Q: What chemical problem does this site on the archaeal GxxExxY protein pose?

A: A binder must cover greasy side chains on a helix and a neighbouring strand while accommodating the charges and backbone polar groups among them.

Q: The target's sequence is: MKGIRFSDTDDFNSIHDNINILLLENYHIIVDFIVARLRGSGYDITYKNSSIMGEPRLCKIAFPDAVISINFLVNFTFHNLKRDVTLKFAVEIKSHIKSFGETLRQLQIYRECLENLNSREWRRKTGQQFPFRNIFPVILISPDHRFDGAFISQGFHVLDPDILGISFKEKREKNLDDFQR

The starting minibinder, 94 residues long, is: MRRVLFVIYAFFKRLRALPGTHVTIQVVPDPDVPLTPNSRRIPLDPDGGDTYVILTATPDDDDDPDSPRVRRGFRLFRAIARRLLRAVRRIRRR

Modelled complex:
């Protein structure tokens, strides 16, 4: 028989779910951030497409809130060659960070899995070692900013959910659920 | 787009509670993404957009994929997904 929970954590679960919905709607903002960094690394790339998967299984012990896949061509102009590459990025959403250490351990697991996956993909497709040192495969999205500097120093991208909030301006102008009232 | 996503996500939360299965939600730009019999594809923009939501049920890692528990999860997934598709159609008729 299913249990019904009524607790203080329900507010944080609702916030988490709302950020998830914003992410699923607006993940292209994160893709744009990453693609810009790929181009800034000096590689000639042509963006093809991207997708996001919620509640994926990244590996046996890695269950981030989402994984973004970015597919692009790497152009090797001297040889007139193009190589199709797909890189994966995990997104973890924390409406509230109860424990910095527990969250850090979780993010580190995601990073290890994704560094291995992305390095194998790059090597298989281009024949070269993975070159991107400042493009981290794990993104933390949280309105809880107490630990931002610590996460950044550990090699994670940290974003505020407001970056996904282009929809708040549209919703405010139209009023939420505009046809219901 | 936002209203359809809210409805899909609400159903997705119910689908995550199903026995014996793990359900994922995917947003993809390409209608040619391969589907399994336990996948459902929902257009997000019917006016010619190329964005789709795909819901996919797979056996839970802890279960035998042929177990009665997994079979029940797939049956429930298909039933709930039918209700979701009807709900999405109702939103779009407006």
């Amino acid at each position: 028989m299913k249990g019904i929970r009524f607790s203080d954590t329900d507010d944080f679960n609702s916030i988490h779910d709302n950020i998830n919905i914003l992410l699923l709607e607006n993940y292209h903002i994160i893709v744009d951030f990453i693609v810009a960094r790929l181009r800034g690394s000096g590689y000639d790339i042509t963006y093809k497409n991207s997708s996001i998967m919620g509640e994926p299984r990244l590996c046996k012990i890695a269950f981030p809130d989402a994984v973004i896949s970015i597919n692009f061509l790497v152009n090797f102009t001297f040889h007139n060659l193009k190589r199709d590459v797909t890189l994966k990025f995990a997104v973890e959403i924390k409406s509230h960070i109860k424990s910095f250490g527990e969250t850090l351990r979780q993010l580190q697991i995601y990073r290890e899995c994704l560094e291995n996956l992305n390095s194998r993909e790059w090597r298989r497709k281009t024949g070269q070692q993975f070159p991107f040192r400042n493009i981290f495969p794990v993104i933390l999205i949280s309105p809880d900013h107490r630990f931002d500097g610590a996460f950044i120093s550990q090699g994670f991208h940290v974003l505020d959910p407001d970056i996904l909030g282009i929809s708040f301006k549209e919703k405010r102008e139209k009023n939420l659920d505009d046809f219901q009232r | 787009m936002r209203r359809v996503l809210f409805v899909i996500y609400a159903f997705f939360k119910r689908l995550r509670a199903l026995p014996g299965t793990h359900v994922t939600i995917q947003v993809v730009p390409d209608p040619d993404v391969p589907l399994t019999p336990n996948s459902r594809r929902i257009p997000l923009d019917p006016d010619g957009g190329d964005t789709y939501v795909i819901l996919t049920a797979t056996p839970d890692d802890d279960d035998d994929p042929d177990s009665p528990r997994v079979r029940r999860g797939f049956r429930l997934f298909r039933a709930i997904a039918r209700r979701l598709l009807r709900a999405v159609r109702r939103i779009r008729r407006r």

How much is known about their interaction?

A: Every structure and outcome here is computed, so each is a plausible estimate and none is a measurement. Each mutant is compared with the working design, initially this starting sequence.

Q: Would ordering Phe6 to Met with Pro29 to Trp give me a better binder?

A: No, a worse one is predicted. Met6 keeps phenylalanine's contact with target Ile21. In a binder loop, Pro29 grazes target Asn49, Ser50 and Ser51, whereas Trp29 lies against target His28. Binder Gln26 gains a hydrogen bond to target Ser51, so the contacts leave the loss unexplained.

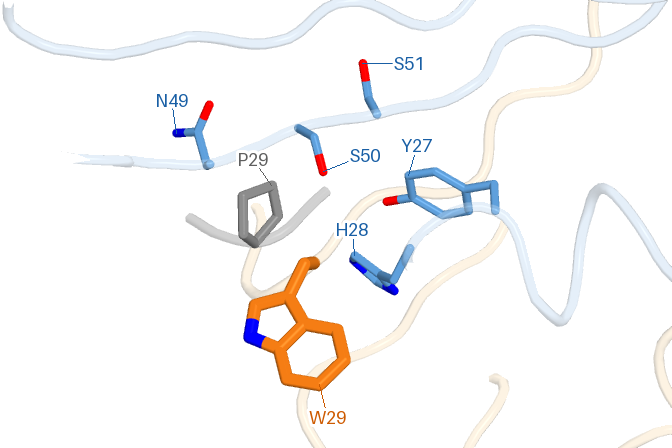
Pro29 to Trp, with the old side chain gray, the new orange, and target Tyr27, His28, Asn49, Ser50 and Ser51 blue. Only one of the repeated predictions is pictured each time, with dashes for its possible hydrogen bonds; the description keeps to bonds found in a majority of the models.

Q: If the binder carried His22 to Trp and Pro29 to Tyr, would binding get stronger?

A: No, it is expected to weaken. On the binder's strand, Trp22 keeps contact with target Arg57 and adds Phe63, but loses histidine's hydrogen bond to the target's Glu55 backbone. Tyr29 reaches target Tyr27 and His28, and the binder repositions. The added aromatic contact may not repay the lost bond and proline's rigidity.

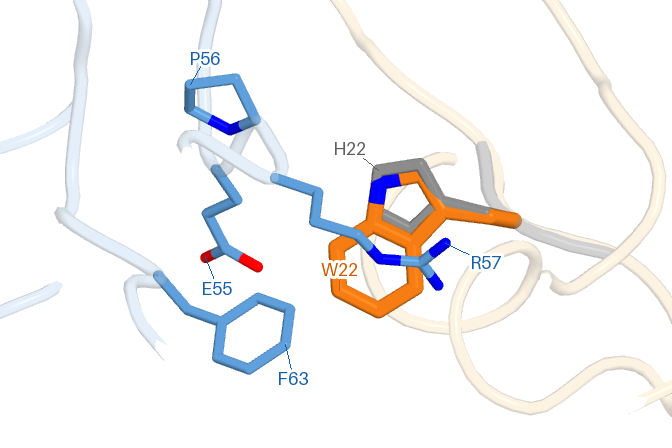
His22 to Trp near target Glu55, Arg57 and Phe63, with the old binder overlaid on the new pose.

Q: Is binding gained or reduced with Arg3 to Tyr and Tyr9 to Asp?

A: Greatly reduced, in the prediction, and the binder cannot be placed reliably. Both positions are helical. Arg3 has no lasting target contact, but Tyr9 covers target Asp17, Asn20, Ile21 and Leu24. Aspartate plausibly removes that cover while bringing two negative charges together.

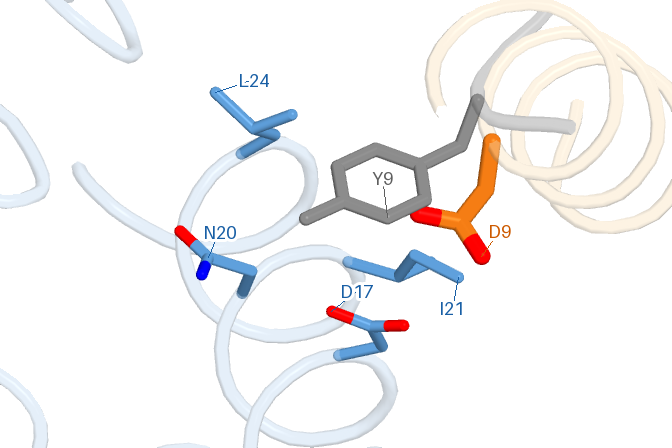
Tyr9 to Asp, overlaid on the earlier pose beside target Asp17, Asn20, Ile21 and Leu24.

Q: True or false: Phe6 to Arg with Arg16 to Glu would favor binding.

A: False; predicted binding is about the same. On the binder's helix, Arg6 still touches target Ile21 and adds a hydrogen bond to target Asn18. Glu16 turns a salt bridge with target Glu55 into a meeting of like charges. Gain and loss may cancel.

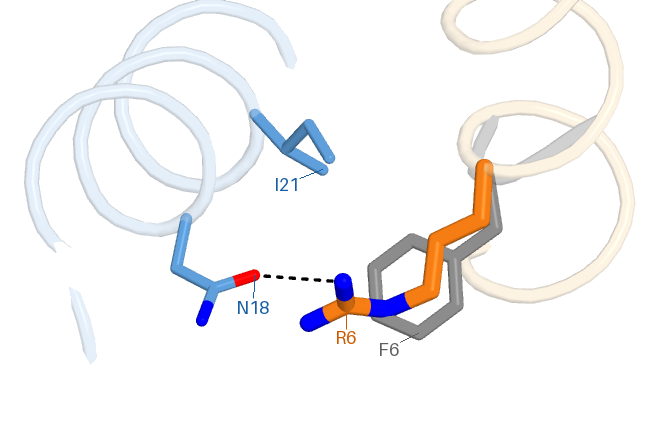
Phe6 to Arg beside target Asn18 and Ile21.

Q: What do Ile25 to Met and Gln26 to Arg do to complex formation?

A: It is predicted to be strongly disfavored, with no dependable bound arrangement. In the working design's strand, Ile25 touches target Leu24 and pairs backbones with target Gly54, while Gln26 rests on target Met53. Losing a branched, strand-favoring residue could loosen that pairing, though the arginine may also contribute.

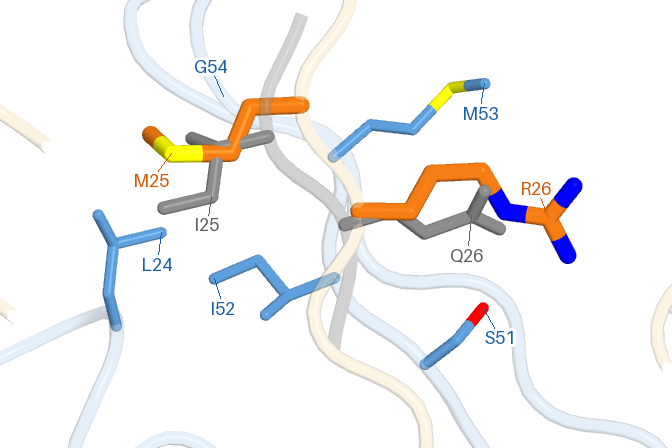
Ile25 to Met and Gln26 to Arg near target Leu24, Met53 and Gly54.

Q: Would Leu5 to Phe with Arg16 to Lys give me a better binder?

A: Yes, a better one is predicted, and it becomes the working design. In the helix, Phe5 meets target Leu24 and Glu25 as leucine does, and Lys16 preserves the salt bridge to target Glu55. The ring may cover more surface, but the largely unchanged contacts single out neither mutation.

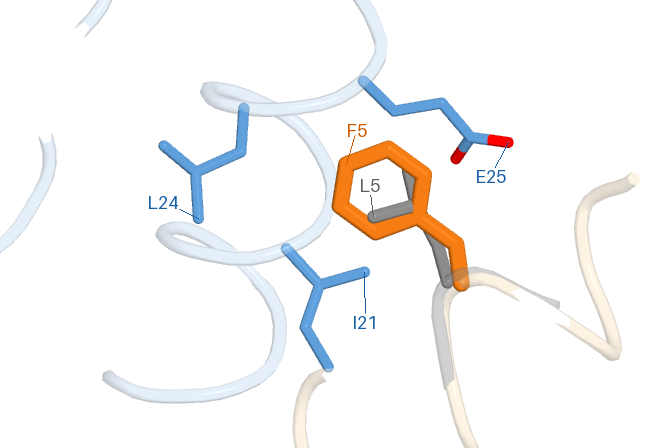
Leu5 to Phe beside target Ile21, Leu24 and Glu25.

Q: With Ile25 to His and Pro29 to His, would binding get stronger?

A: No, it is expected to weaken sharply, and no trustworthy complex emerges. Polar histidine may suit target Leu24 poorly and unsettle the backbone pairing at target Gly54. Pro29, which rests against target Asn49, is also gone, so the cause is uncertain.

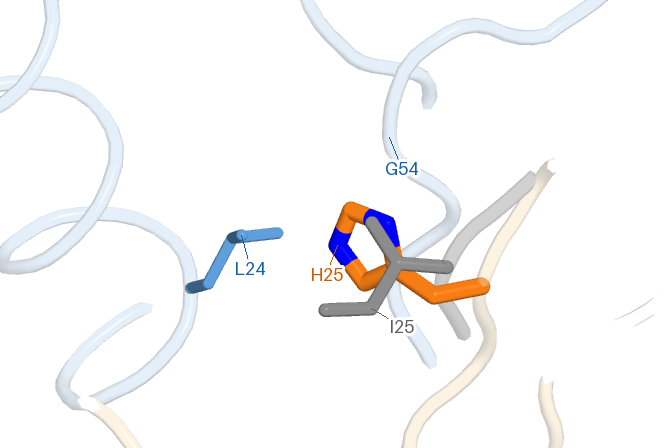
Ile25 to His, overlaid on the earlier pose beside target Leu24 and Gly54.

Q: Is binding gained or reduced with Arg14 to Gln and Val28 to Thr?

A: Gained, by prediction, and both carry forward. Helix position 14 has no consistent target contact either way. On the strand, Val28 lies against target Ser51, while the similarly shaped but more polar Thr28 only brushes target Tyr27 and Ser51. These contacts do not explain the gain.

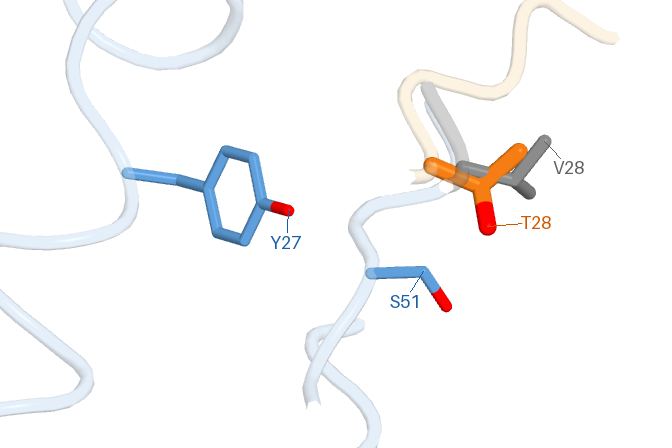
Val28 to Thr beside target Tyr27 and Ser51.

Q: True or false: Thr24 to Ile with Asp61 to Trp would favor binding.

A: False; it is predicted to disfavor binding. Strand position 24 touches target Met53 either way. In a loop, Trp61 spreads across target Arg57, Cys59, Lys60 and Phe63 but gives up aspartate's salt bridge to that arginine. A bulky ring may fit poorly despite touching more.

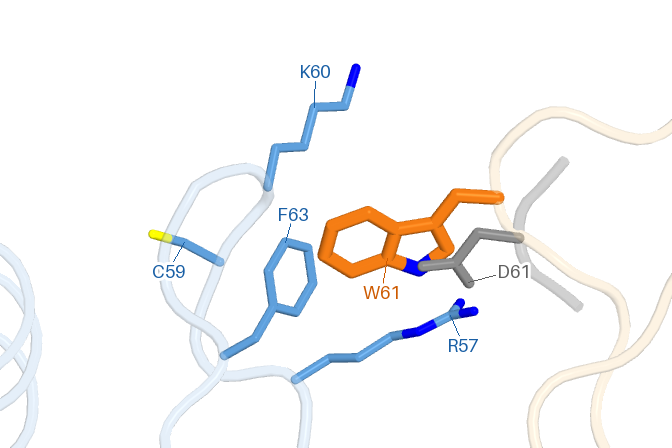
Asp61 to Trp near target Arg57, Cys59, Lys60 and Phe63.

Q: How do Arg2 to His and Asp61 to Leu affect complex formation?

A: It is predicted to be favored, and both loop mutations join the working design. Position 2 trades its salt bridge with target Glu25 for a backbone hydrogen bond. Leu61 stays against target Arg57 without the charge pairing. The binder also resettles, so a better overall fit may outweigh the lost salt bridges.

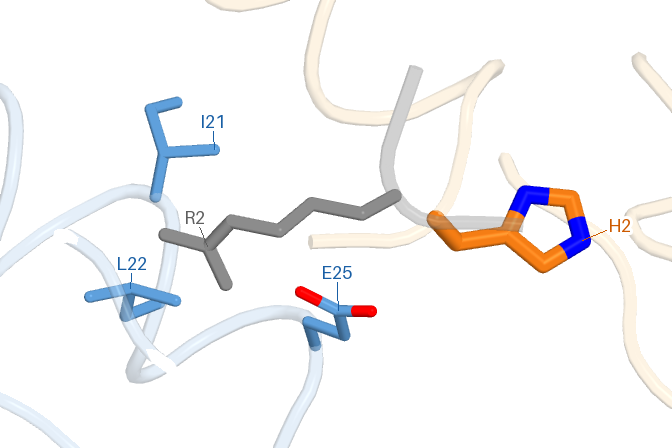
Arg2 to His near target Ile21, Leu22 and Glu25.

Q: Would ordering Pro29 to Ser with Leu61 to Phe give me a better binder?

A: No, a much worse one is predicted. Ser29 loses proline's contact with target Asn49 and only skims target Tyr27 and Ser50. Phe61 extends beyond target Arg57 to Cys59, Lys60 and Phe63, and the binder moves. Despite new contacts at target Asn49 and Ser51, a looser loop or the bulky ring may be costly.

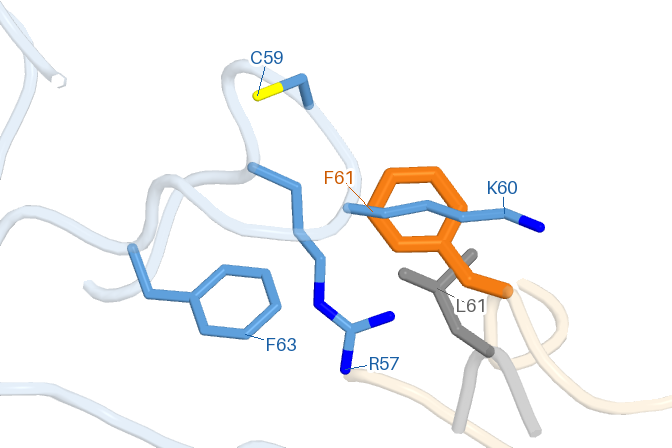
Leu61 to Phe near target Arg57, Cys59, Lys60 and Phe63.

Q: If the binder carried Phe12 to Lys and Lys13 to Tyr, would binding strengthen?

A: No, it is expected to weaken greatly. In the working design's helix, Phe12 now covers target Asp17, Asn20 and Ile21, and Lys13 forms a salt bridge with that aspartate. Lys12 takes over the bridge and touches target Phe6, while Tyr13 finds no lasting partner. The binder shifts, and its His22 lets go of target Glu55. Losing the aromatic cover is a plausible cause.

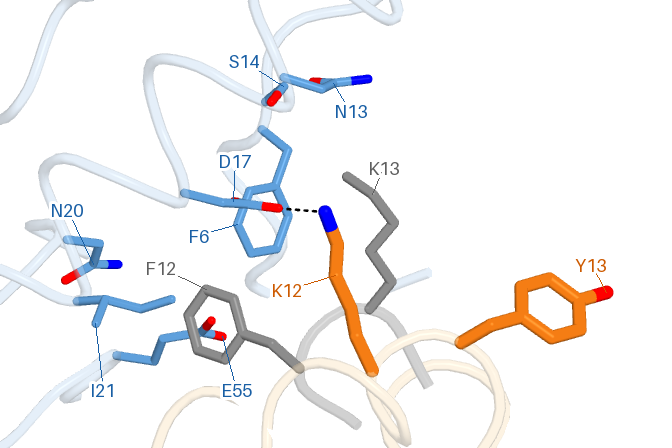
Phe12 to Lys and Lys13 to Tyr with target Phe6, Asp17, Asn20, Ile21 and Glu55.

Q: Is binding gained or reduced with Phe5 to Leu and Leu61 to Ala?

A: Neither; predicted binding is essentially unchanged, and the working design stays. Leu5 keeps target Leu24 and Glu25 but loses Ile21, and Ala61 scarcely reaches target Arg57. Those contacts appear dispensable, though new contact between binder His2 and target Glu25 may compensate.

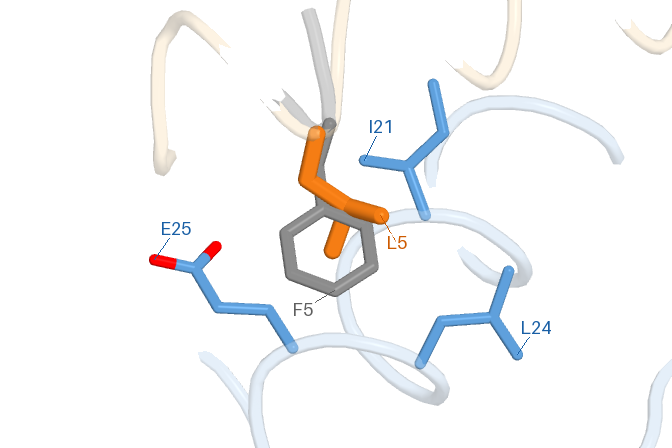
Phe5 to Leu beside target Ile21, Leu24 and Glu25.

Q: True or false: Phe5 to Leu with Leu61 to Gly would favor binding.

A: False; modelled binding stays about level, and neither is kept. Leu5 again loses target Ile21, Gly61 hardly meets target Arg57, and binder Lys13 gains contact with target Asp17. Position 61 seems to need little or no side chain.

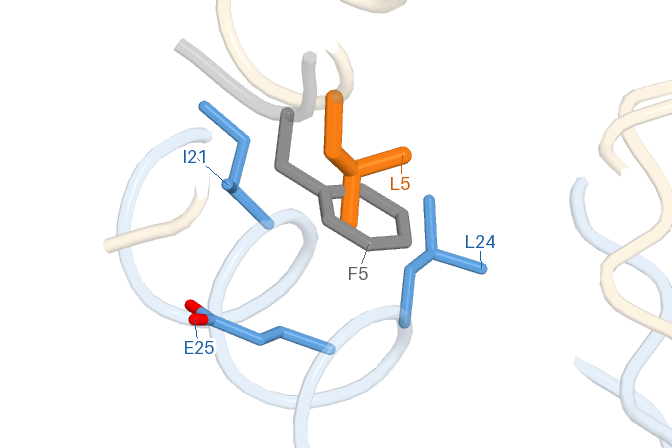
Phe5 to Leu with target Ile21, Leu24 and Glu25.

Q: What is the outlook for complex formation with Phe12 to Lys and Lys16 to Asn?

A: It is predicted to be strongly disfavored. Lys12 again exchanges aromatic cover for a salt bridge with target Asp17. Binder Lys13 and Lys16 both pair with that aspartate in the working design, and both pairings vanish, leaving Asn16 without a steady partner. The binder moves, and its His22 releases target Glu55. The new bridge apparently cannot replace all this.

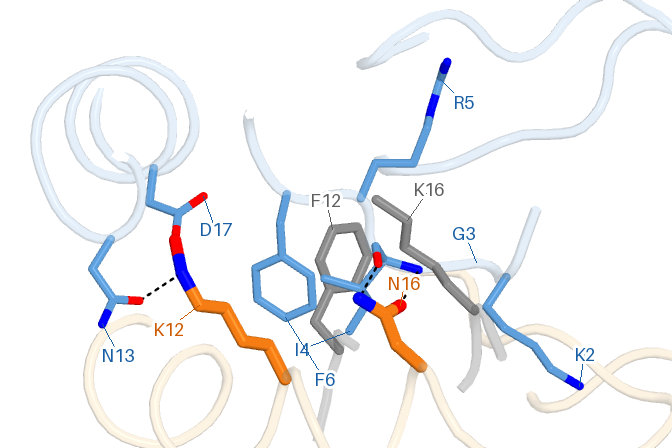
Phe12 to Lys and Lys16 to Asn with target Lys2 through Phe6, Asn13 and Asp17.

Q: Which design comes out best overall?

A: The one carrying Arg2 to His, Leu5 to Phe, Arg14 to Gln, Arg16 to Lys, Val28 to Thr and Asp61 to Leu. It is predicted to bind far better than the start, with a confidently modelled interface.

Its sequence is: MHRVFFVIYAFFKQLKALPGTHVTIQVTPDPDVPLTPNSRRIPLDPDGGDTYVILTATPDLDDDPDSPRVRRGFRLFRAIARRLLRAVRRIRRR

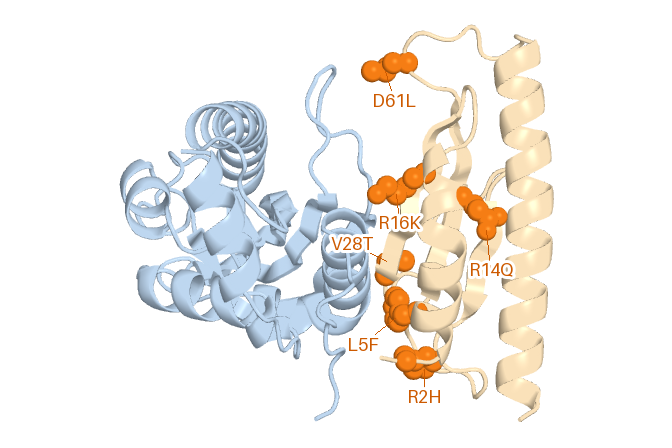
The final complex, with the target pale blue, the binder pale orange and side chains that differ from the start as orange spheres.

Q: What does this target want from a binder?

A: Because the mutations come in pairs, individual preferences are inferences. On the binder's helix, the predictions favor aromatic residues at 9 and 12 over target Ile21, leucine or phenylalanine at 5 against target Leu24, and lysines at 13 and 16 near target Asp17. On the strand, they favor branched, nonpolar Ile25 and Val27, pairing backbones with target Gly54 and Ile52, and His22 bonding to the target's Glu55 backbone. In the loops, they favor proline at 29 and leucine or something smaller at 61.

They argue against aspartate at 9, lysine at 12, large rings at 61, and replacing Ile25 or Pro29. Touching more of the target does not by itself improve predicted binding.